How can a binder grip a surface where aromatic rings and small hydrophobic patches lie among charged and polar groups? It must cover the former without stripping the latter of water and leaving them unpaired. That is the problem at this site on a group 1 glycosyl transferase from Butyrivibrio sp. YAB3001, and the binder is a nanobody.

Target, possibly one domain of the protein: MVTGTNVVVCTSLMECLPTTAIEGFMHKCVVIVPDTAGISDYIENGKNGFIYKCNNKEALAESIKYVIDNREAMAEVKEEARKTYERFFQYDSLRKAFLKELSIKE

Starting nanobody: DVQLQESGGGLVQAGGSLRLSCAASGSIRKFLVLGWWRQAPGKEREFVARIFQGGPTYLADSVKGRFTISIDSAENTLALQMNRLKPEDTAVYYCFAFYYDTYWGQGTQVTVSS

Predicted starting complex, target first:
Amino acid sequence: MVTGTNVVVCTSLMECLPTTAIEGFMHKCVVIVPDTAGISDYIENGKNGFIYKCNNKEALAESIKYVIDNREAMAEVKEEARKTYERFFQYDSLRKAFLKELSIKE
Amino acid sequence: DVQLQESGGGLVQAGGSLRLSCAASGSIRKFLVLGWWRQAPGKEREFVARIFQGGPTYLADSVKGRFTISIDSAENTLALQMNRLKPEDTAVYYCFAFYYDTYWGQGTQVTVSS
């Protein structure tokens, strides 16, 4: 468990499912990603994470300010992030780890 | 497509009050952050007030105790109540909103005469 880490910002424009964002969901972090990242398809902005307009520095800054200055609301966002991980990513991560342990290629 | 339109600006004597409104083309409840910025002639645009949807408000030090920011969900507007106006408050006032992109209104002129 990563203590003291509450916010994960992904700035990769081309990653479909960045590992950093998935780990953010897993650990109840607040995840912030650009609208061009494929993982944004799993985010309802303000509910289980945050989406910002790609290459809009002002939008990224506003997302970060919202998270920092609205900490009481973030408790629910963090819980919804974990639920997002459990619903969409936990099963696939476990399946891949299992196949790797058995040295089976998918 | 989001459009923001300010209204309520005008000429007022020092010590007076004005109420600015900002209408949004879509539901104002969608935005995470709404606010007001202003720009006086020959100066950089400066922060005036910010409100987080369902959350706290923040005011610039220069307007604390005189200005109040609010959302009227029934009227689908953002408001700025400006009291005890000073000549230094003279500026174009811009409505600002954020959801995942940022949106700005075209501005409304406020002029405070001594």

All structures and binding changes here are computed, not measured. Numbering runs sequentially along each chain rather than by an antibody scheme. Each trial modifies the parent, the best design so far.

## Trial 1: Tyr58Asp

Is there any binding benefit from Tyr58Asp?

Result: Yes, a predicted benefit, and this becomes the parent. In the binder's CDR2 loop, tyrosine lies against target Asp69 and hydrogen-bonds to its backbone. Aspartate makes no lasting contact, and binder Arg50 loses its salt bridge to target Glu62. These losses do not explain the gain.

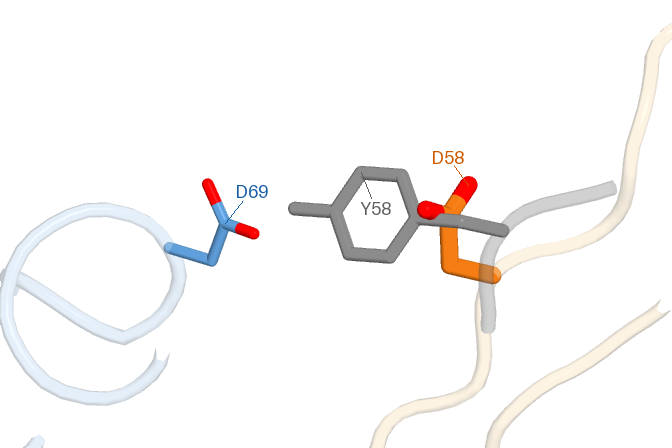
Tyr58Asp beside target Asp69, with the old side chain gray, the new one orange and the target blue. Only one of the repeated predictions is pictured each time, with dashes for its possible hydrogen bonds; the text goes by what most predictions agree on, which may be fewer bonds.

## Trial 2: Arg50Trp

Is the Arg50Trp variant going to bind worse?

Result: Yes, far worse in the prediction. This CDR2 arginine sits near the like charge of target Lys65, yet replacing it leaves no reliable binding pose. The bulky indole may not fit.

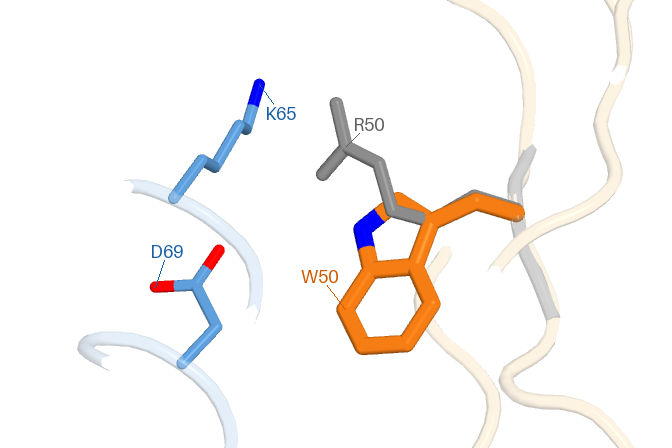
Arg50Trp overlaid on the parent's pose, near target Lys65 and Asp69.

## Trial 3: Leu32Arg

Which binds more tightly, the Leu32Arg variant or the parent?

Result: The parent, by a wide predicted margin. Leucine in CDR1 rests against target Phe50 and Tyr66, whereas the variant cannot be placed confidently. This aromatic patch probably resists burying a charge.

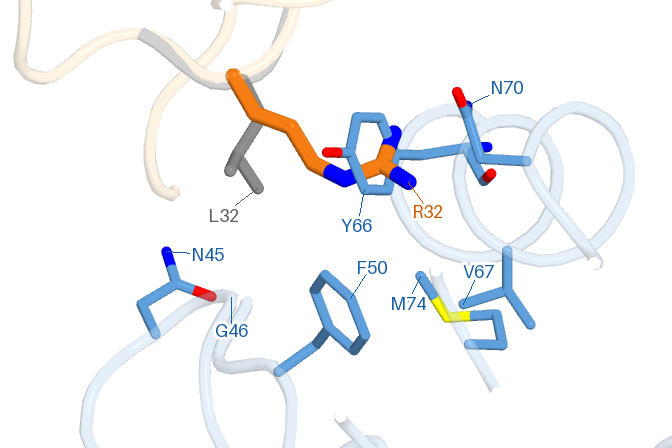
Leu32Arg overlaid on the parent's pose, near target Phe50 and Tyr66.

## Trial 4: Arg50Asp + Phe52Tyr

Would binding be better or worse after Arg50Asp + Phe52Tyr?

Result: Much worse, the model suggests. The parent's CDR2 Phe52 touches target Tyr66, Asp69 and Asn70, but the variant has no dependable pose. This trial cannot separate the charge reversal from the added hydroxyl.

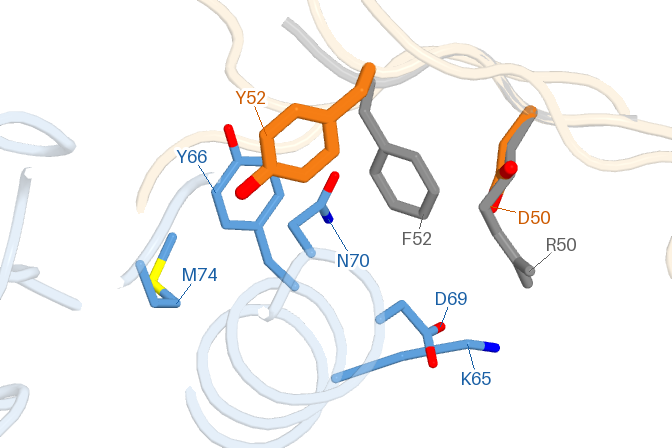
Arg50Asp + Phe52Tyr overlaid on the parent's pose, near target Lys65, Tyr66 and Asp69.

## Trial 5: Phe96Val

Is the Phe96Val variant a stronger binder than the parent?

Result: No, it is predicted to be far weaker. This CDR3 ring leans on Glu62 in a target helix. Valine may be too short to fill that space, and no convincing pose emerges.

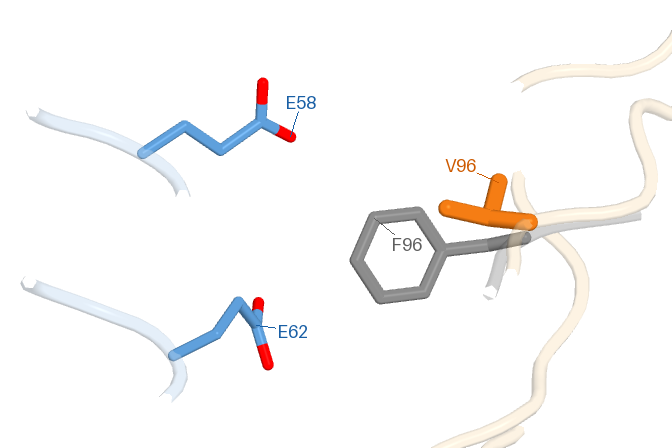
Phe96Val beside target Glu58 and Glu62.

## Trial 6: Phe98Glu

Say we introduce Phe98Glu: gain, loss or no real change?

Result: A large predicted loss, with no trustworthy pose. The CDR3 phenylalanine covers target Ala59, Glu62 and Ser63. Glutamate plausibly sacrifices that packing while repelling target Glu62.

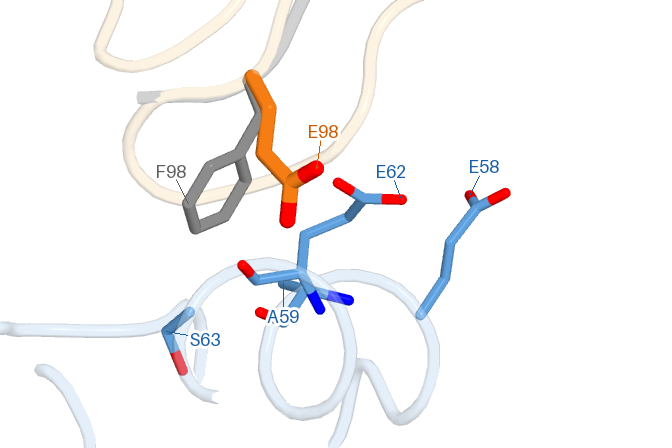
Phe98Glu overlaid on the parent's pose, near target Ala59, Glu62 and Ser63.

## Trial 7: Phe98Leu

Does Phe98Leu bring any binding benefit?

Result: None; it is a predicted liability. Leucine still reaches target Ala59 and Glu62 but misses Ser63. Nearby contacts rearrange, and binder Tyr99 loses its backbone hydrogen bond to target Asn45. The penalty is milder than glutamate's, suggesting that hydrophobicity does part of the ring's job.

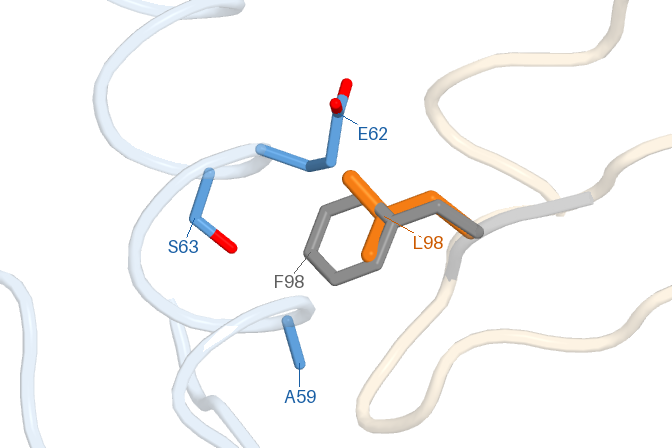
Phe98Leu beside target Ala59, Glu62 and Ser63.

## Trial 8: Pro56Lys + Tyr99Asp

Will the Pro56Lys + Tyr99Asp variant bind worse?

Result: No, better by prediction, and both substitutions carry forward. In CDR2, proline only grazes target Asn70, whereas lysine hydrogen-bonds to the backbone of target Asp69. In CDR3, aspartate gives up tyrosine's packing against target Asn45 but keeps the backbone hydrogen bond. Either substitution could account for the gain.

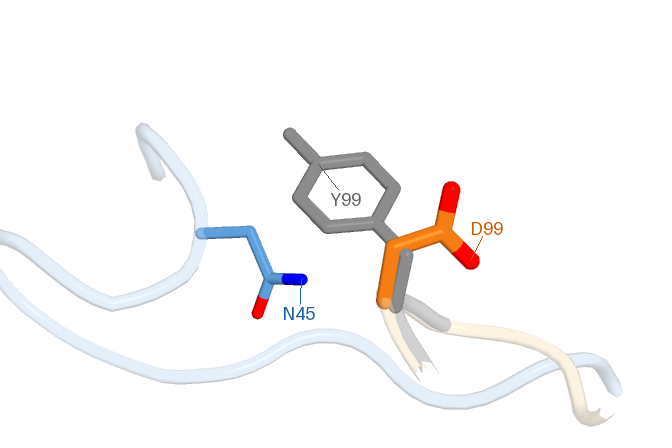
Tyr99Asp beside target Asn45.

## Trial 9: Asp101His + Thr102His

Which holds the target more tightly, the parent or Asp101His + Thr102His?

Result: The parent, by far, in the model. Both original CDR3 residues hydrogen-bond to target Asn56, and the threonine also bonds to target Glu58. The variant finds no clear pose, perhaps because one or both rings disrupt this compact network.

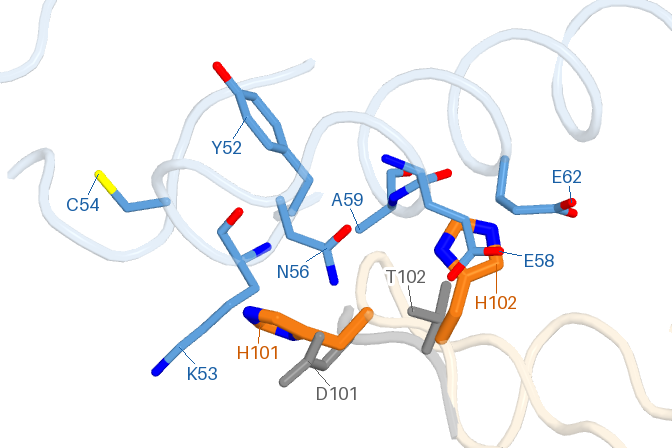
Asp101His + Thr102His overlaid on the parent's pose, near target Lys53, Asn56 and Glu58.

## Trial 10: Phe52Ile

Would the nanobody bind better or worse after Phe52Ile?

Result: Neither; predicted binding is similar, so the parent stays. Isoleucine keeps contact with target Tyr66 but loses Asn70, while binder Arg50 settles against target Lys65. These changes may offset each other.

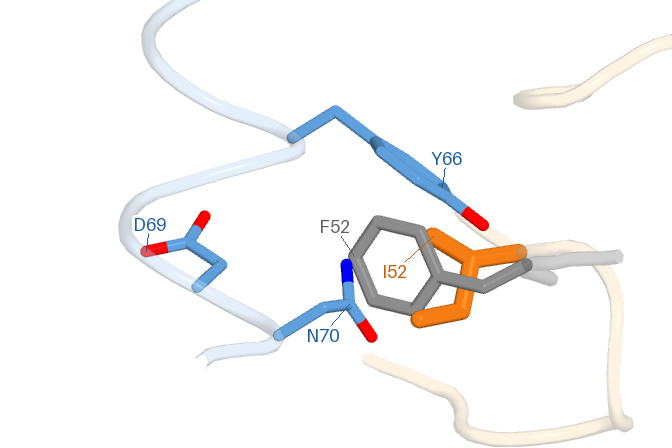
Phe52Ile beside target Tyr66, Asp69 and Asn70.

## Trial 11: Phe52Tyr

Does Phe52Tyr alone make a stronger binder?

Result: Yes, stronger as modelled, and it becomes the parent. The ring still meets target Tyr66 and Asn70, and adds packing and a hydrogen bond to Asp69. Binder Arg50 again touches target Lys65, as with isoleucine, so the hydroxyl is the likelier advantage. This also casts suspicion on Arg50Asp in trial 4, although the parent differs.

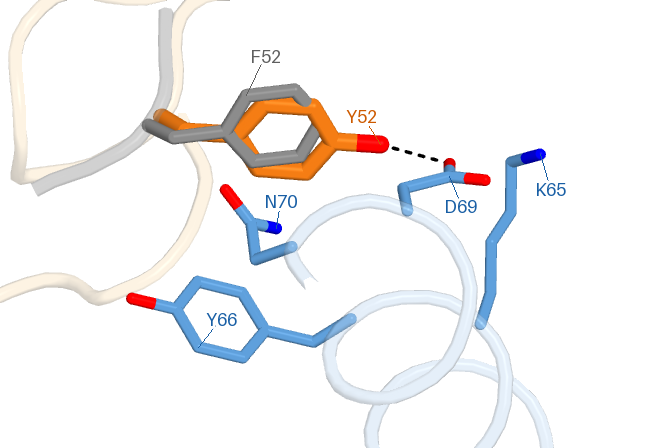
Phe52Tyr beside target Lys65, Tyr66, Asp69 and Asn70.

## Trial 12: Thr102Lys

Suppose we make Thr102Lys: does binding rise, fall or hold?

Result: It is predicted to fall sharply. Lysine still touches target Glu58 but lacks threonine's hydrogen bonds to Asn56 and Glu58. The binder's framework Trp104 also loses its hold on Glu58. An opposite charge seems no replacement for a short, well-placed polar group.

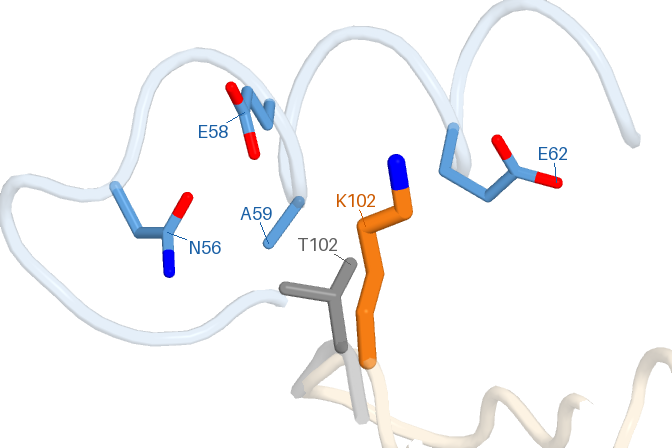
Thr102Lys beside target Asn56, Glu58 and Ala59.

## Trial 13: Asp101Tyr

Is anything gained from Asp101Tyr?

Result: No, it is a major predicted liability. Aspartate touches target Lys53 and bonds to Asn56; tyrosine drops that bond and spreads over target Ile51, Tyr52 and Lys53. The nanobody shifts, bringing its Trp37 onto the target helix but pulling its Leu32 off target Phe50 and its own Tyr52 off target Tyr66.

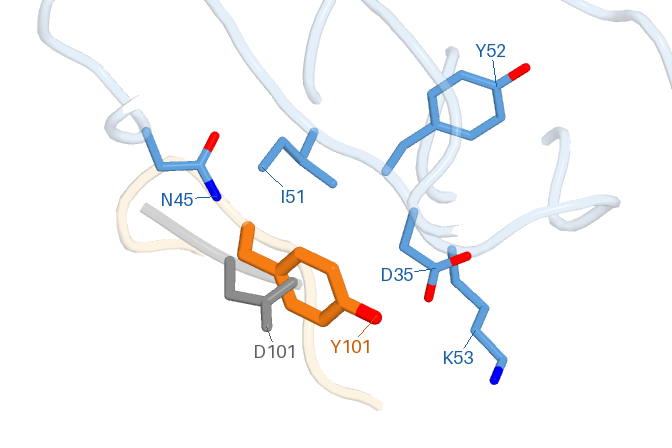
Asp101Tyr near target Ile51, Tyr52 and Lys53, with the parent overlaid on the new pose.

## Trial 14: Phe96Lys

Is Phe96Lys going to weaken binding?

Result: Yes, greatly, by prediction. Lysine trades ring packing for a salt bridge with target Glu62, while binder Thr102 loses both hydrogen bonds. The new ion pair apparently cannot repay those losses.

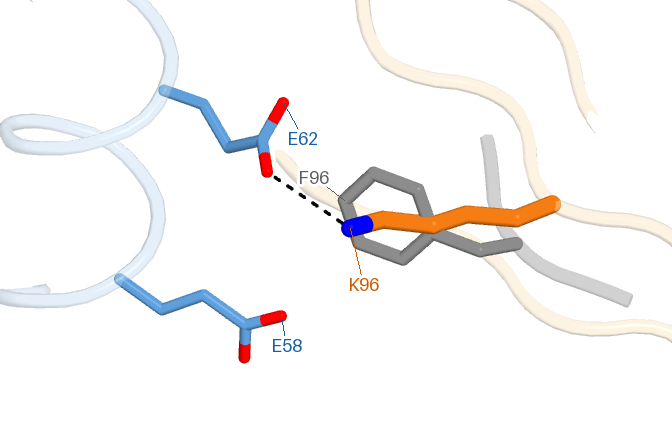
Phe96Lys beside target Glu58 and Glu62.

## Trial 15: Phe96Asn

Between Phe96Asn and the parent, which binds more tightly?

Result: The parent, by a large computed margin. Asparagine makes no persistent target contact, and binder Thr102 loses its bond to target Asn56. The ring may help seat its neighbours as well as cover target Glu62.

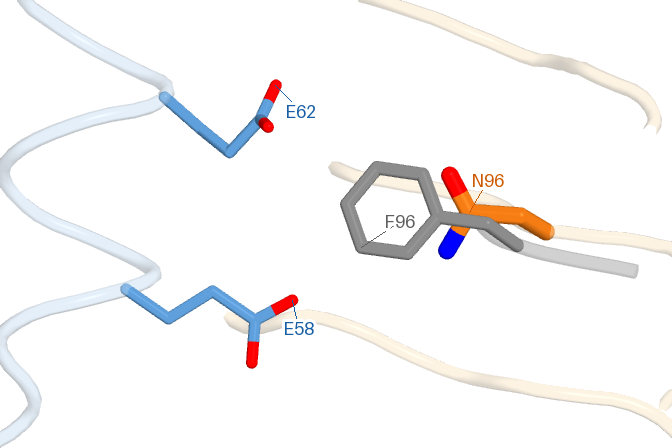
Phe96Asn beside target Glu58 and Glu62.

## Trial 16: Tyr52Glu

Would binding improve or worsen after Tyr52Glu?

Result: It is expected to worsen. Glutamate retains contact with target Tyr66 and hydrogen-bonds to Asn70, but puts a negative charge beside Asp69, tyrosine's former partner. That repulsion may outweigh binder Arg50's new salt bridges to target Glu62 and Asp69.

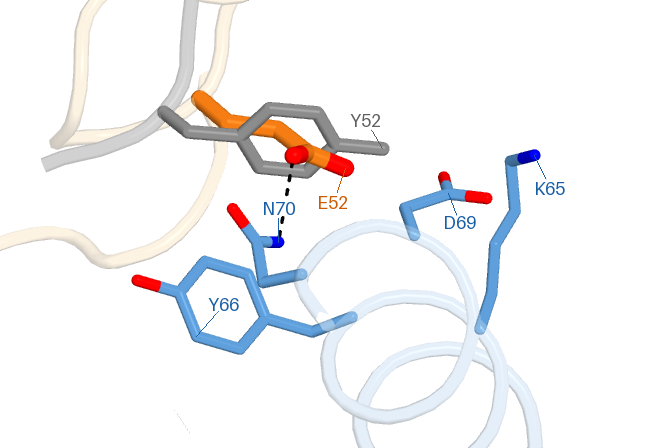
Tyr52Glu beside target Tyr66, Asp69 and Asn70.

## Trial 17: Leu32Ile + Phe96Tyr

Is Leu32Ile + Phe96Tyr stronger than the parent?

Result: No, far weaker in the prediction. Isoleucine still meets target Phe50 and Tyr66, and tyrosine still meets target Glu62. The contacts do not explain the drop, and neither substitution can be singled out.

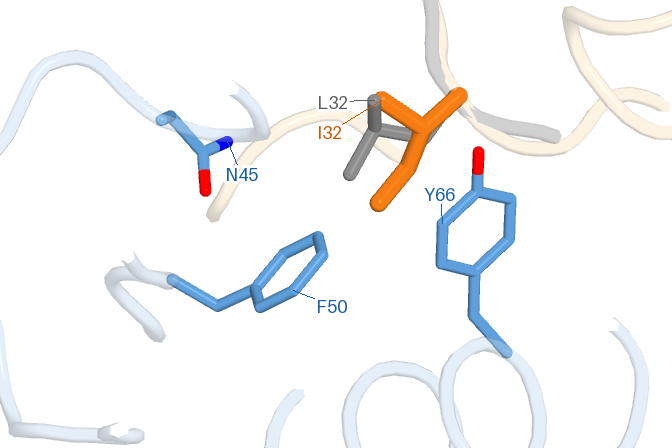
Leu32Ile beside target Asn45, Phe50 and Tyr66.

## Trial 18: Asp101Trp

Say we build in Asp101Trp: gain, loss or no change?

Result: A predicted loss. Tryptophan covers target Asp35, Ile51, Tyr52 and Lys53 but forfeits the Asn56 hydrogen bond. As with tyrosine, the pose shifts and packing on target Phe50 and Tyr66 suffers, which may cost more than the ring adds.

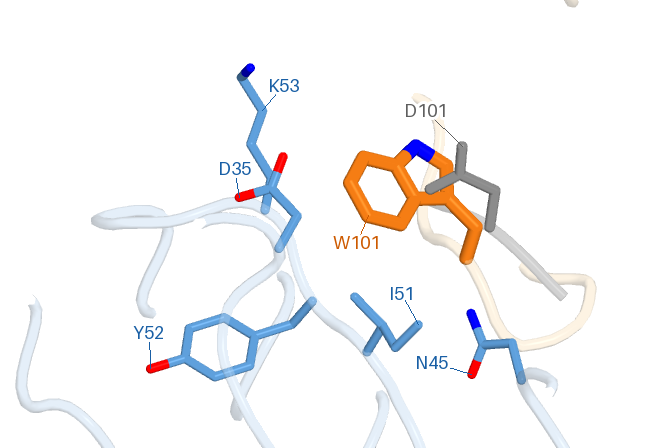
Asp101Trp near target Asp35, Ile51, Tyr52 and Lys53, with the parent overlaid on the new pose.

## What this target wants

The best design, from trial 11, carries Tyr58Asp + Pro56Lys + Tyr99Asp + Phe52Tyr. It has a confidently modelled interface and is predicted to bind far better than the start.

Final nanobody: DVQLQESGGGLVQAGGSLRLSCAASGSIRKFLVLGWWRQAPGKEREFVARIYQGGKTDLADSVKGRFTISIDSAENTLALQMNRLKPEDTAVYYCFAFDYDTYWGQGTQVTVSS

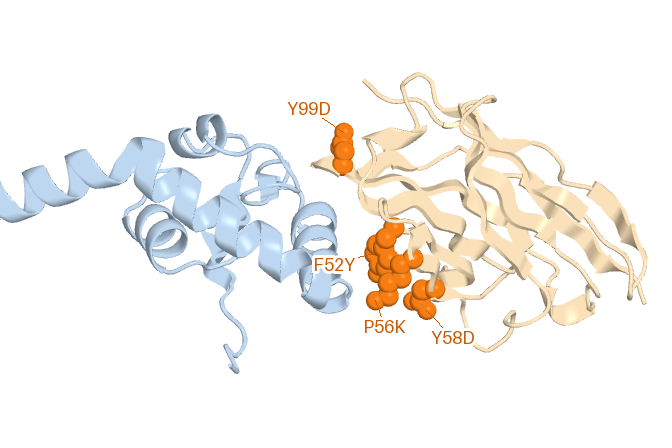
The final complex, with the target pale blue, the binder pale orange and the substituted side chains as orange spheres.

The predictions favor hydrophobic packing from binder Leu32 on target Phe50 and Tyr66, and from binder Phe96 and Phe98 around target Glu62. Binder Tyr100, never varied, lies along target Ile51 to Lys53. Beside it, they favor the short, polar Asp101 and Thr102, which together with binder Trp104 supply hydrogen bonds to target Asn56 and Glu58.

In CDR2, they favor keeping Arg50 and offering target Asp69 a hydrogen bond from binder Tyr52. Binder Lys56 and Asp99 are supported only as a pair, and the benefit of Asp58 remains unexplained.

They disfavor charges at binder positions 32, 96 and 98, smaller replacements for either CDR3 phenylalanine, glutamate at 52, tryptophan at 50, and bulky residues at 101 or 102. Here a new salt bridge or a broader local contact can accompany weaker predicted binding, so judge each substitution by what happens across the whole interface.